# Shaping a minibinder against phospholipase A2

The target is phospholipase A2 from Ciona intestinalis.

Target sequence: MKYDLPKPTDDDAKVYKSQLGQVLAAQLNTNVGAVQNDYLNYGCYCGLGGQGVALDESDRCCQLHDQCYGKFMQTYTSGVYTDTYKYKFHKQNPDATKIECYDDVGLEQAKCLCDKNLAVCLQKARPSYTESNRGIRNSDPTRCDPIQ

Starting binder sequence: MLEELLREALRRRVFLFFYQEFLRQLEEAAEKGDREALRELAEFLIRAIPDVYRAAPPGGPRNGLPYVMDRVIENFPEAKERIERAIEEVKRSQ

The two are predicted to dock like this:
Amino acid sequence: MKYDLPKPTDDDAKVYKSQLGQVLAAQLNTNVGAVQNDYLNYGCYCGLGGQGVALDESDRCCQLHDQCYGKFMQTYTSGVYTDTYKYKFHKQNPDATKIECYDDVGLEQAKCLCDKNLAVCLQKARPSYTESNRGIRNSDPTRCDPIQ
Amino acid sequence: MLEELLREALRRRVFLFFYQEFLRQLEEAAEKGDREALRELAEFLIRAIPDVYRAAPPGGPRNGLPYVMDRVIENFPEAKERIERAIEEVKRSQ
Repeated sequence: MKYDLPKPTDDDAKVYKSQLGQVLAAQLNTNVGAVQNDYLNYGCYCGLGGQGVALDESDRCCQLHDQCYGKFMQTYTSGVYTDTYKYKFHKQNPDATKIECYDDVGLEQAKCLCDKNLAVCLQKARPSYTESNRGIRNSDPTRCDPIQ
Repeated sequence: MLEELLREALRRRVFLFFYQEFLRQLEEAAEKGDREALRELAEFLIRAIPDVYRAAPPGGPRNGLPYVMDRVIENFPEAKERIERAIEEVKRSQ
């Protein structure tokens, strides 16, 4: 990412105009800018083009999200990052059920479930989040090389 | 340079740096309103799609390709049909 590696400027806003950033911000009880700062280029998997061994729990969440998306991208590869889904946020619900995906069965619903699962996963993993894993693929370019 | 980064990505099967530089150039061209640069980037992507799709490991590395495609289409919609054709053709040959 650089999965749309934003600068802390208009690029940040553009990256998280997408629904994913909004969903994460809601679940984590924060704002889109903070989500961009923390997860846009984190570990080996959070962001664009992840590979290697996940570094921690947050990175593992992103690995699973990449796998979830990979299932739909076998069929659909255009518009995937611009299409939107319907969801509700139930602030009073337990954390695992705050996000309700309510499209008809199809690609939008499956995508929403991938994003919901990421949001819940990252919230649960937050206590072990460490800033030293931010941008690690750029500062240590072989850190995430695939297992031989 | 994009050509070098693409060759390296294809050899190593590590696509992050190619995607980063492509997107950086795309954003610069879009901010400047440089339609010729946008066209050149779109044409580069169209030529690269088969190789990137075949070589990028499933999951993260391959998922980055649709992202780059969507960003090019957003900034240079004239290339939409050609980009979609390129990806559909390589998927059919799998």

Every structure and binding effect described here is computed, not measured.

## The target's C-terminal stretch and Q51

The first design changes the binder at R12->Q, F17->Y and K91->S. R12 forms a salt bridge with target D145, F17 rests on target P141, and K91 hydrogen-bonds to the backbone of target Q74. These changes severely compromise predicted affinity. No reliable binding mode emerges; losing the salt bridge may contribute. The starting binder remains the working design.

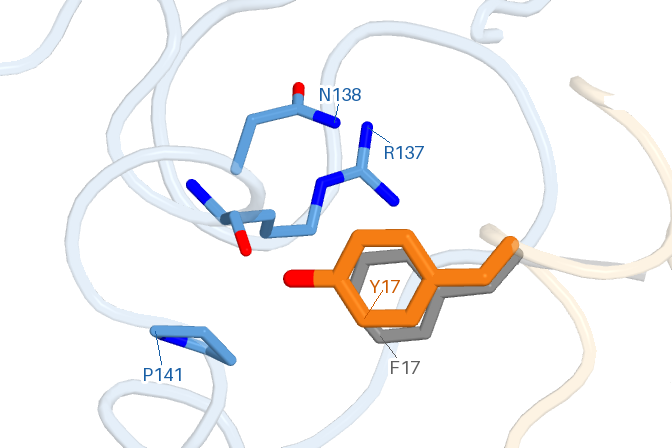
F17->Y overlaid on the earlier pose near target R137, N138 and P141, with the old side chain gray, the new one orange and target residues blue. In every panel, a dashed line is a polar contact in that particular model; only those that persist from model to model count as bonds in the text.

Next come V14->Y, Q20->S and N63->Q. V14 lies against target Q51, Q20 hydrogen-bonds to target N138, and N63 contacts target D66, M73 and Y81. The computed verdict is strongly destabilizing for binding. The model cannot place this binder with confidence, perhaps because hydrogen bonds at 20 and 63 depend on side-chain length.

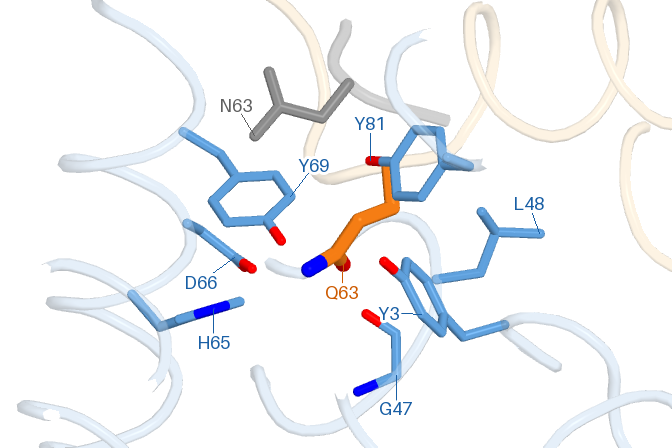
N63->Q overlaid on the earlier pose, near target D66, Y69 and Y81.

Another design combines V14->N, D70->E and K91->R. V14 touches target Q51, D70 hydrogen-bonds to the target backbone at G79, V80 and Y81, and K91 to that of Q74. For this variant, predicted affinity improves, and it becomes the working design. N14 hydrogen-bonds to target Q51 and D145, and E70 reaches further along the loop to target T82, while R91 only grazes the target. A polar amide in polar surroundings and a longer acid could both help, though neither is tested alone.

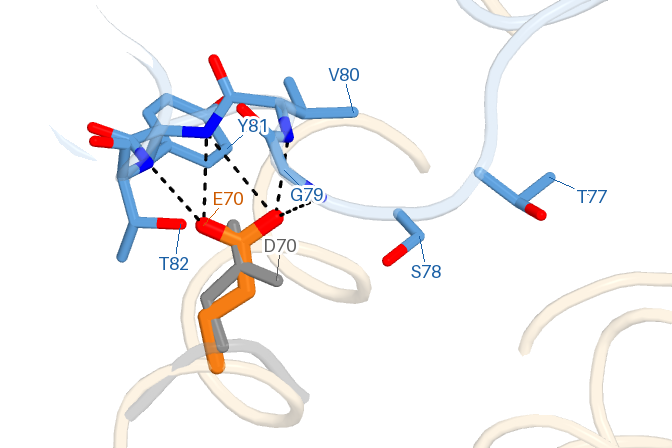
D70->E beside the target loop from T77 to T82.

## Helix 4 and the binder's loops

Consider K32->R, P66->Y and R71->M. In helix 4, P66 sits against target M73, V80 and Y81; K32 and R71 have no lasting contacts. Relative to the working design, modelled affinity is greatly lowered. Y66 trades target V80 and Y81 for T77, M71 brushes target T82, and binder N14 loses its bond to target Q51. These shifts do not clearly explain so large a drop.

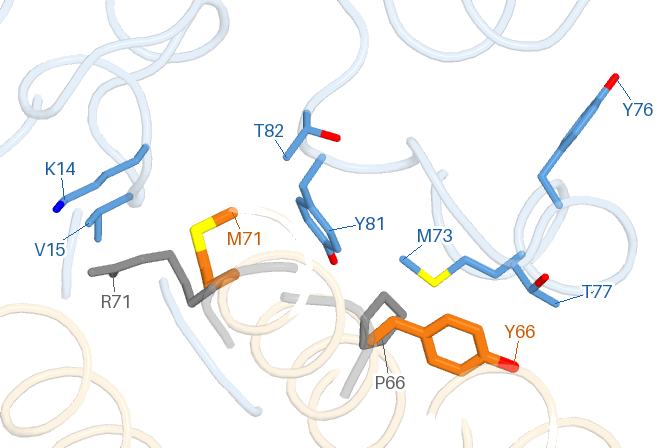
P66->Y and R71->M with target M73, T77, Y81 and T82.

Now take R12->K, N14->K and L23->A. R12 holds target D145 and the P141 backbone, N14 bonds to target Q51 and D145, and L23 skims target L48. For predicted binding, the set is highly detrimental. K14 forms a salt bridge with target D145, but K12 and A23 make no stable contact, and binder Y19 leaves target L48. Lysine probably cannot reproduce the spread of hydrogen bonds that arginine offers.

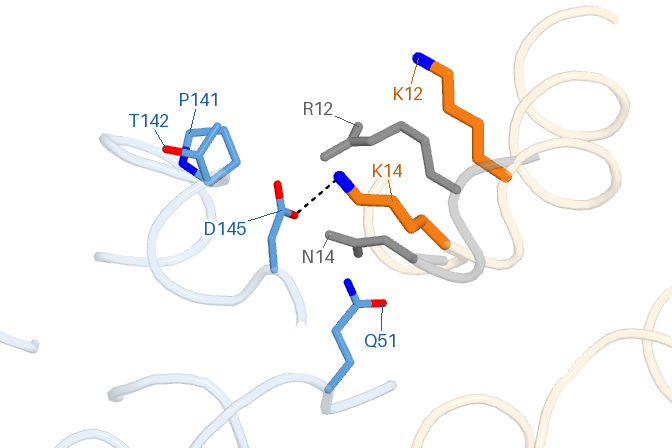
N14->K and R12->K near target Q51, P141 and D145.

The next design carries R13->H, P61->L and E88->G. R13 lightly touches target Q51 and P146, P61 rests on target G50, and E88 grazes target T77. In silico, affinity falls far below the working design's. H13 gains a backbone hydrogen bond to target Q51, but N14 loses its bond there and L61 sits only loosely by target G49 and G50. Compact proline may fit these glycines better, and G88 may loosen helix 5.

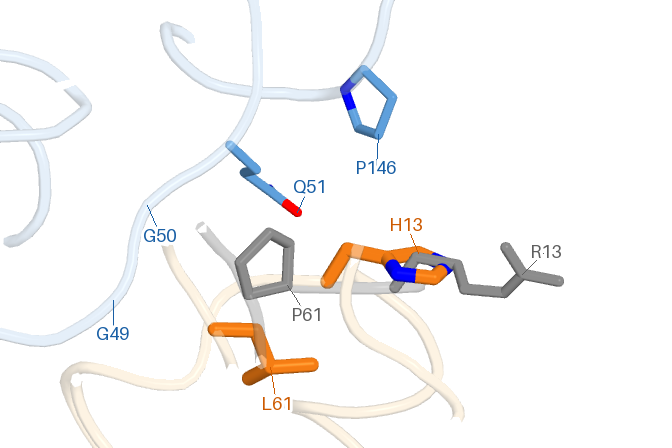
P61->L and R13->H near target G49, G50, Q51 and P146.

## Helix 2 and the surface around target L48

R13->W, F15->E and L16->W alter the start of helix 2 and the preceding loop. R13 and F15 brush target Q51, while L16 leans on target R137. These changes sharply weaken predicted affinity. No dependable complex forms, possibly because the bulky tryptophans crowd this edge.

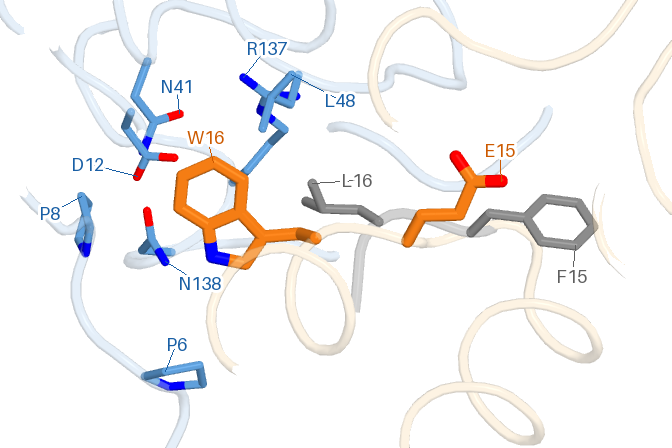
L16->W and F15->E near target N41, L48, R137 and N138.

Next are N14->Q, Y19->E and P58->F. N14 links target Q51 and D145, Y19 covers target L48, and P58 has no lasting contact. The modelled effect on binding is strongly destabilizing, and the binder's position is left uncertain. Placing a charge against a nonpolar leucine is a plausible cost.

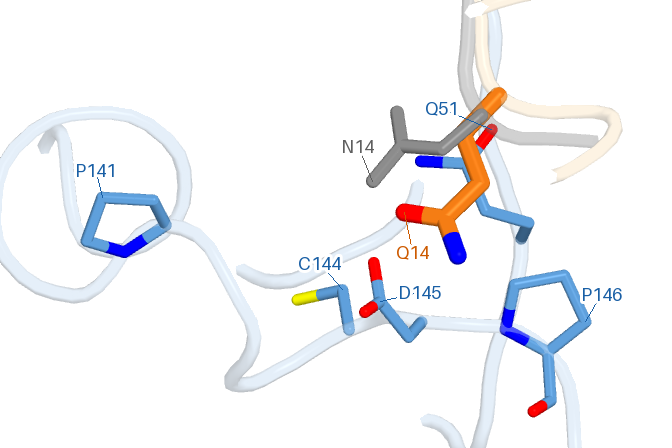
N14->Q overlaid on the earlier pose, near target Q51, P141 and D145.

The following design joins L16->Y, P66->Y and M69->K. L16 contacts target R137, P66 lies on target M73, V80 and Y81, and M69 just reaches target T77. Predicted affinity rises, and this becomes the working design. Y16 hydrogen-bonds to target N41 and N138 while lying against L48 and R137, a mixed surface that should suit a ring with a hydroxyl. K69 bonds to the target T77 backbone, and Y66 rests on target M73 and T77. Y66 also appeared in an earlier, much weaker design, so its companions evidently matter.

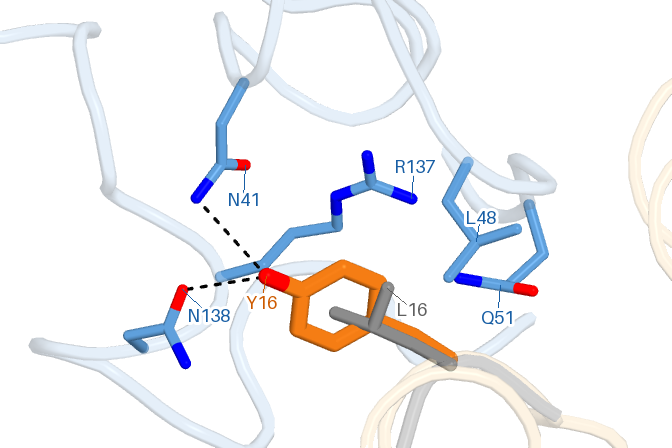
L16->Y among target N41, L48, R137 and N138.

## Around target D145, L48 and the T77–T82 loop

Consider N14->D, E40->R and Y66->F. N14 bonds to target Q51 and D145, E40 has no stable contact, and Y66 lies on target M73 and T77. Computed affinity is lowered relative to the working design. F66 keeps the same contacts, but D14 loses its hydrogen bonds, and R12 lets go of the target P141 backbone. The likeliest cause is that aspartate lacks the amide's donor group and repels target D145.

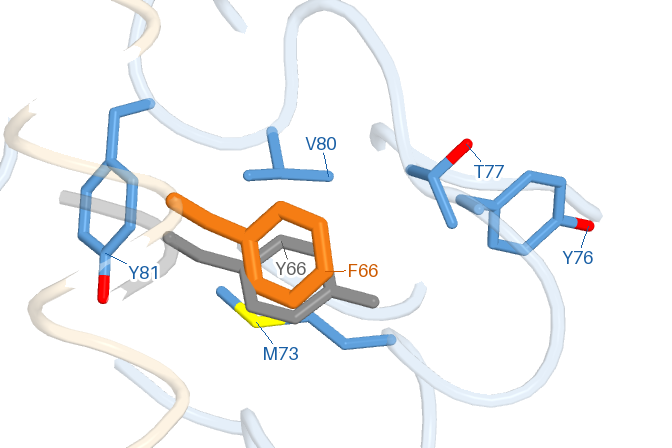
Y66->F beside target M73, T77, V80 and Y81.

R12->F, Y19->R and E70->Q change, respectively, the partners of target D145, L48 and the G79–Y81 backbone. For binding, they are predicted to be very detrimental. The model finds no convincing arrangement. Phenylalanine cannot form R12's salt bridge, though the cause cannot be singled out.

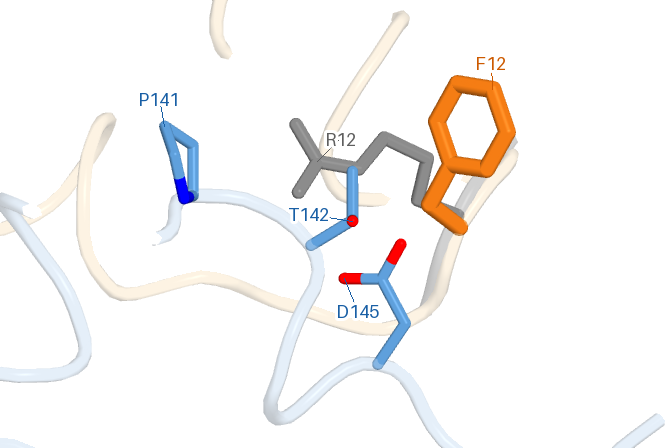
R12->F overlaid on the earlier pose, near target P141, T142 and D145.

Y19->R appears again with E70->D and E84->Y. Y19 covers target L48, E70 grips the target G79–Y81 backbone, and E84 hydrogen-bonds to target S78. In silico, affinity declines steeply. The binder shifts, D70 and Y84 keep only glancing contacts, and R19 bonds to the target L48 backbone but sits near the like charge of target R137. Aspartate engaged the loop in the starting binder, so its shortness alone is unlikely to explain the loss.

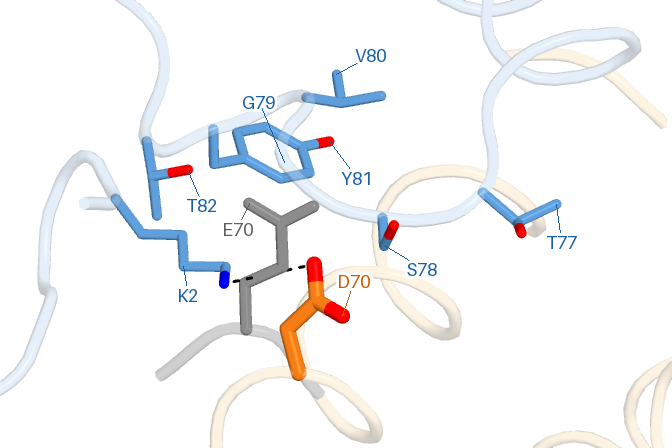
E70->D beside target G79, V80, Y81 and T82.

Another design makes R12->F, E70->D and E84->D. The old residues engage target P141 and D145, the G79–Y81 stretch, and S78, respectively. The changes badly compromise predicted affinity, leaving no trustworthy pose. Shortening both acids while removing the salt bridge may weaken separate anchors at once.

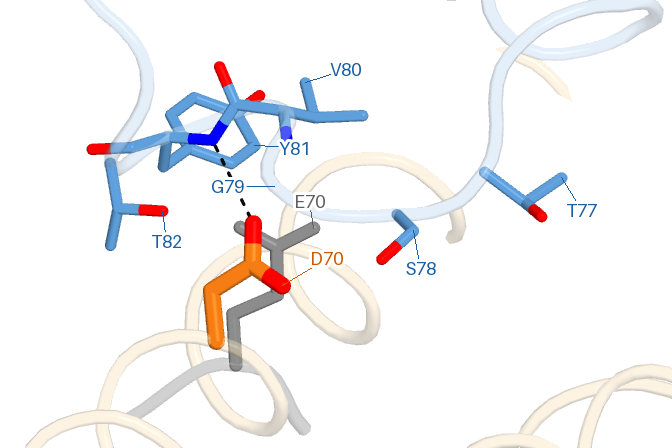
E70->D with the target loop from T77 to T82.

Y16->E, F17->E and Y19->M replace aromatic residues of helix 2. Y16 contacts target N41, L48, R137 and N138, F17 rests on target R137 and P141, and Y19 on target L48. The computed verdict is heavily destabilizing for binding. E16 gains a salt bridge with target R137, but E17 scarcely reaches target P141, M19 has no stable partner, and Q20 loses its bond to target N138. The charge pair apparently cannot replace the rings' broad contact.

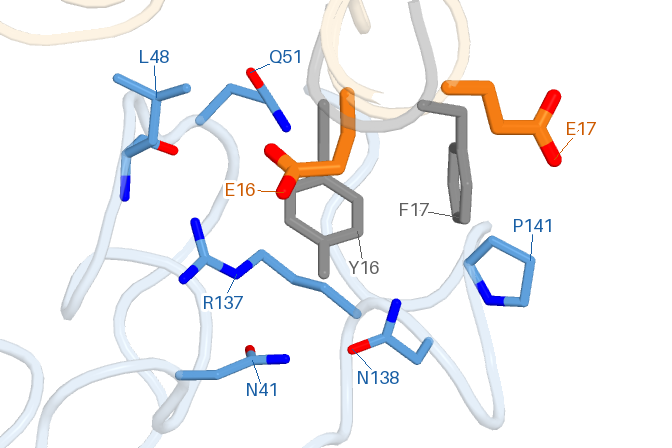
Y16->E and F17->E near target L48, R137, N138 and P141.

In helix 4, take P61->K, N63->A and E70->Q. P61 sits on target G50, N63 contacts target D66, M73 and Y81, and E70 bonds to the target G79–Y81 backbone. For this variant, predicted affinity drops sharply. K61 moves to target Q51, A63 keeps only its backbone bond to target Y81, and Q70 touches target Y81 and T82 without hydrogen bonding. The loop's backbone NH groups probably prefer a carboxylate to a neutral amide.

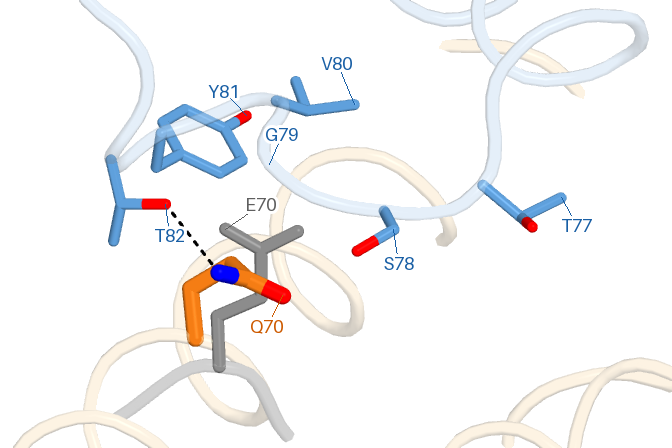
E70->Q beside target G79, V80, Y81 and T82.

## What the target wants

The best design carries V14->N, L16->Y, P66->Y, M69->K, D70->E and K91->R. It is predicted to bind far better than the starting binder, with a confidently modelled interface.

Final binder sequence: MLEELLREALRRRNFYFFYQEFLRQLEEAAEKGDREALRELAEFLIRAIPDVYRAAPPGGPRNGLYYVKERVIENFPEAKERIERAIEEVRRSQ

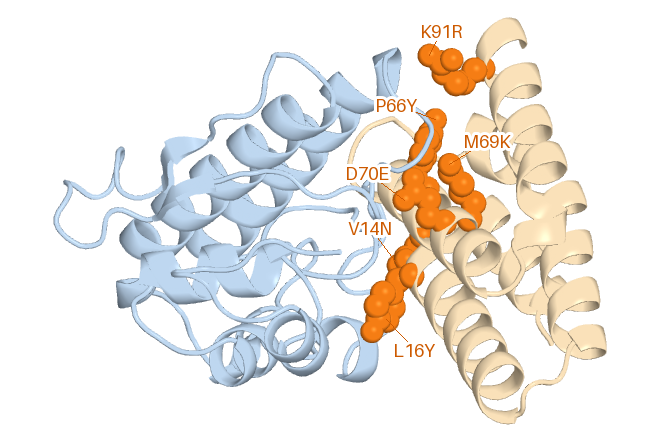
The whole final complex, with the target pale blue, the binder pale orange and side chains that differ from the start as orange spheres.

Because changes came in groups, each position's preference is an inference. On one side, the predictions favor binder R12 paired with target D145, and a small neutral amide, N14, linking target Q51 and D145. Along helix 2 they favor aromatic rings at 16, 17 and 19 over target L48, R137 and P141, with Y16 and Q20 hydrogen-bonding to target N138.

On the other side, they favor compact P61 against target G50, N63 at the target D66 backbone, and an acid at 70, preferably glutamate, facing the target G79–Y81 backbone. Y66, K69, E84 and R91 add contacts around target M73 to S78.

The predictions argue against replacing R12, putting an acid at 14, swapping the helix 2 rings for charged residues, and neutralizing position 70.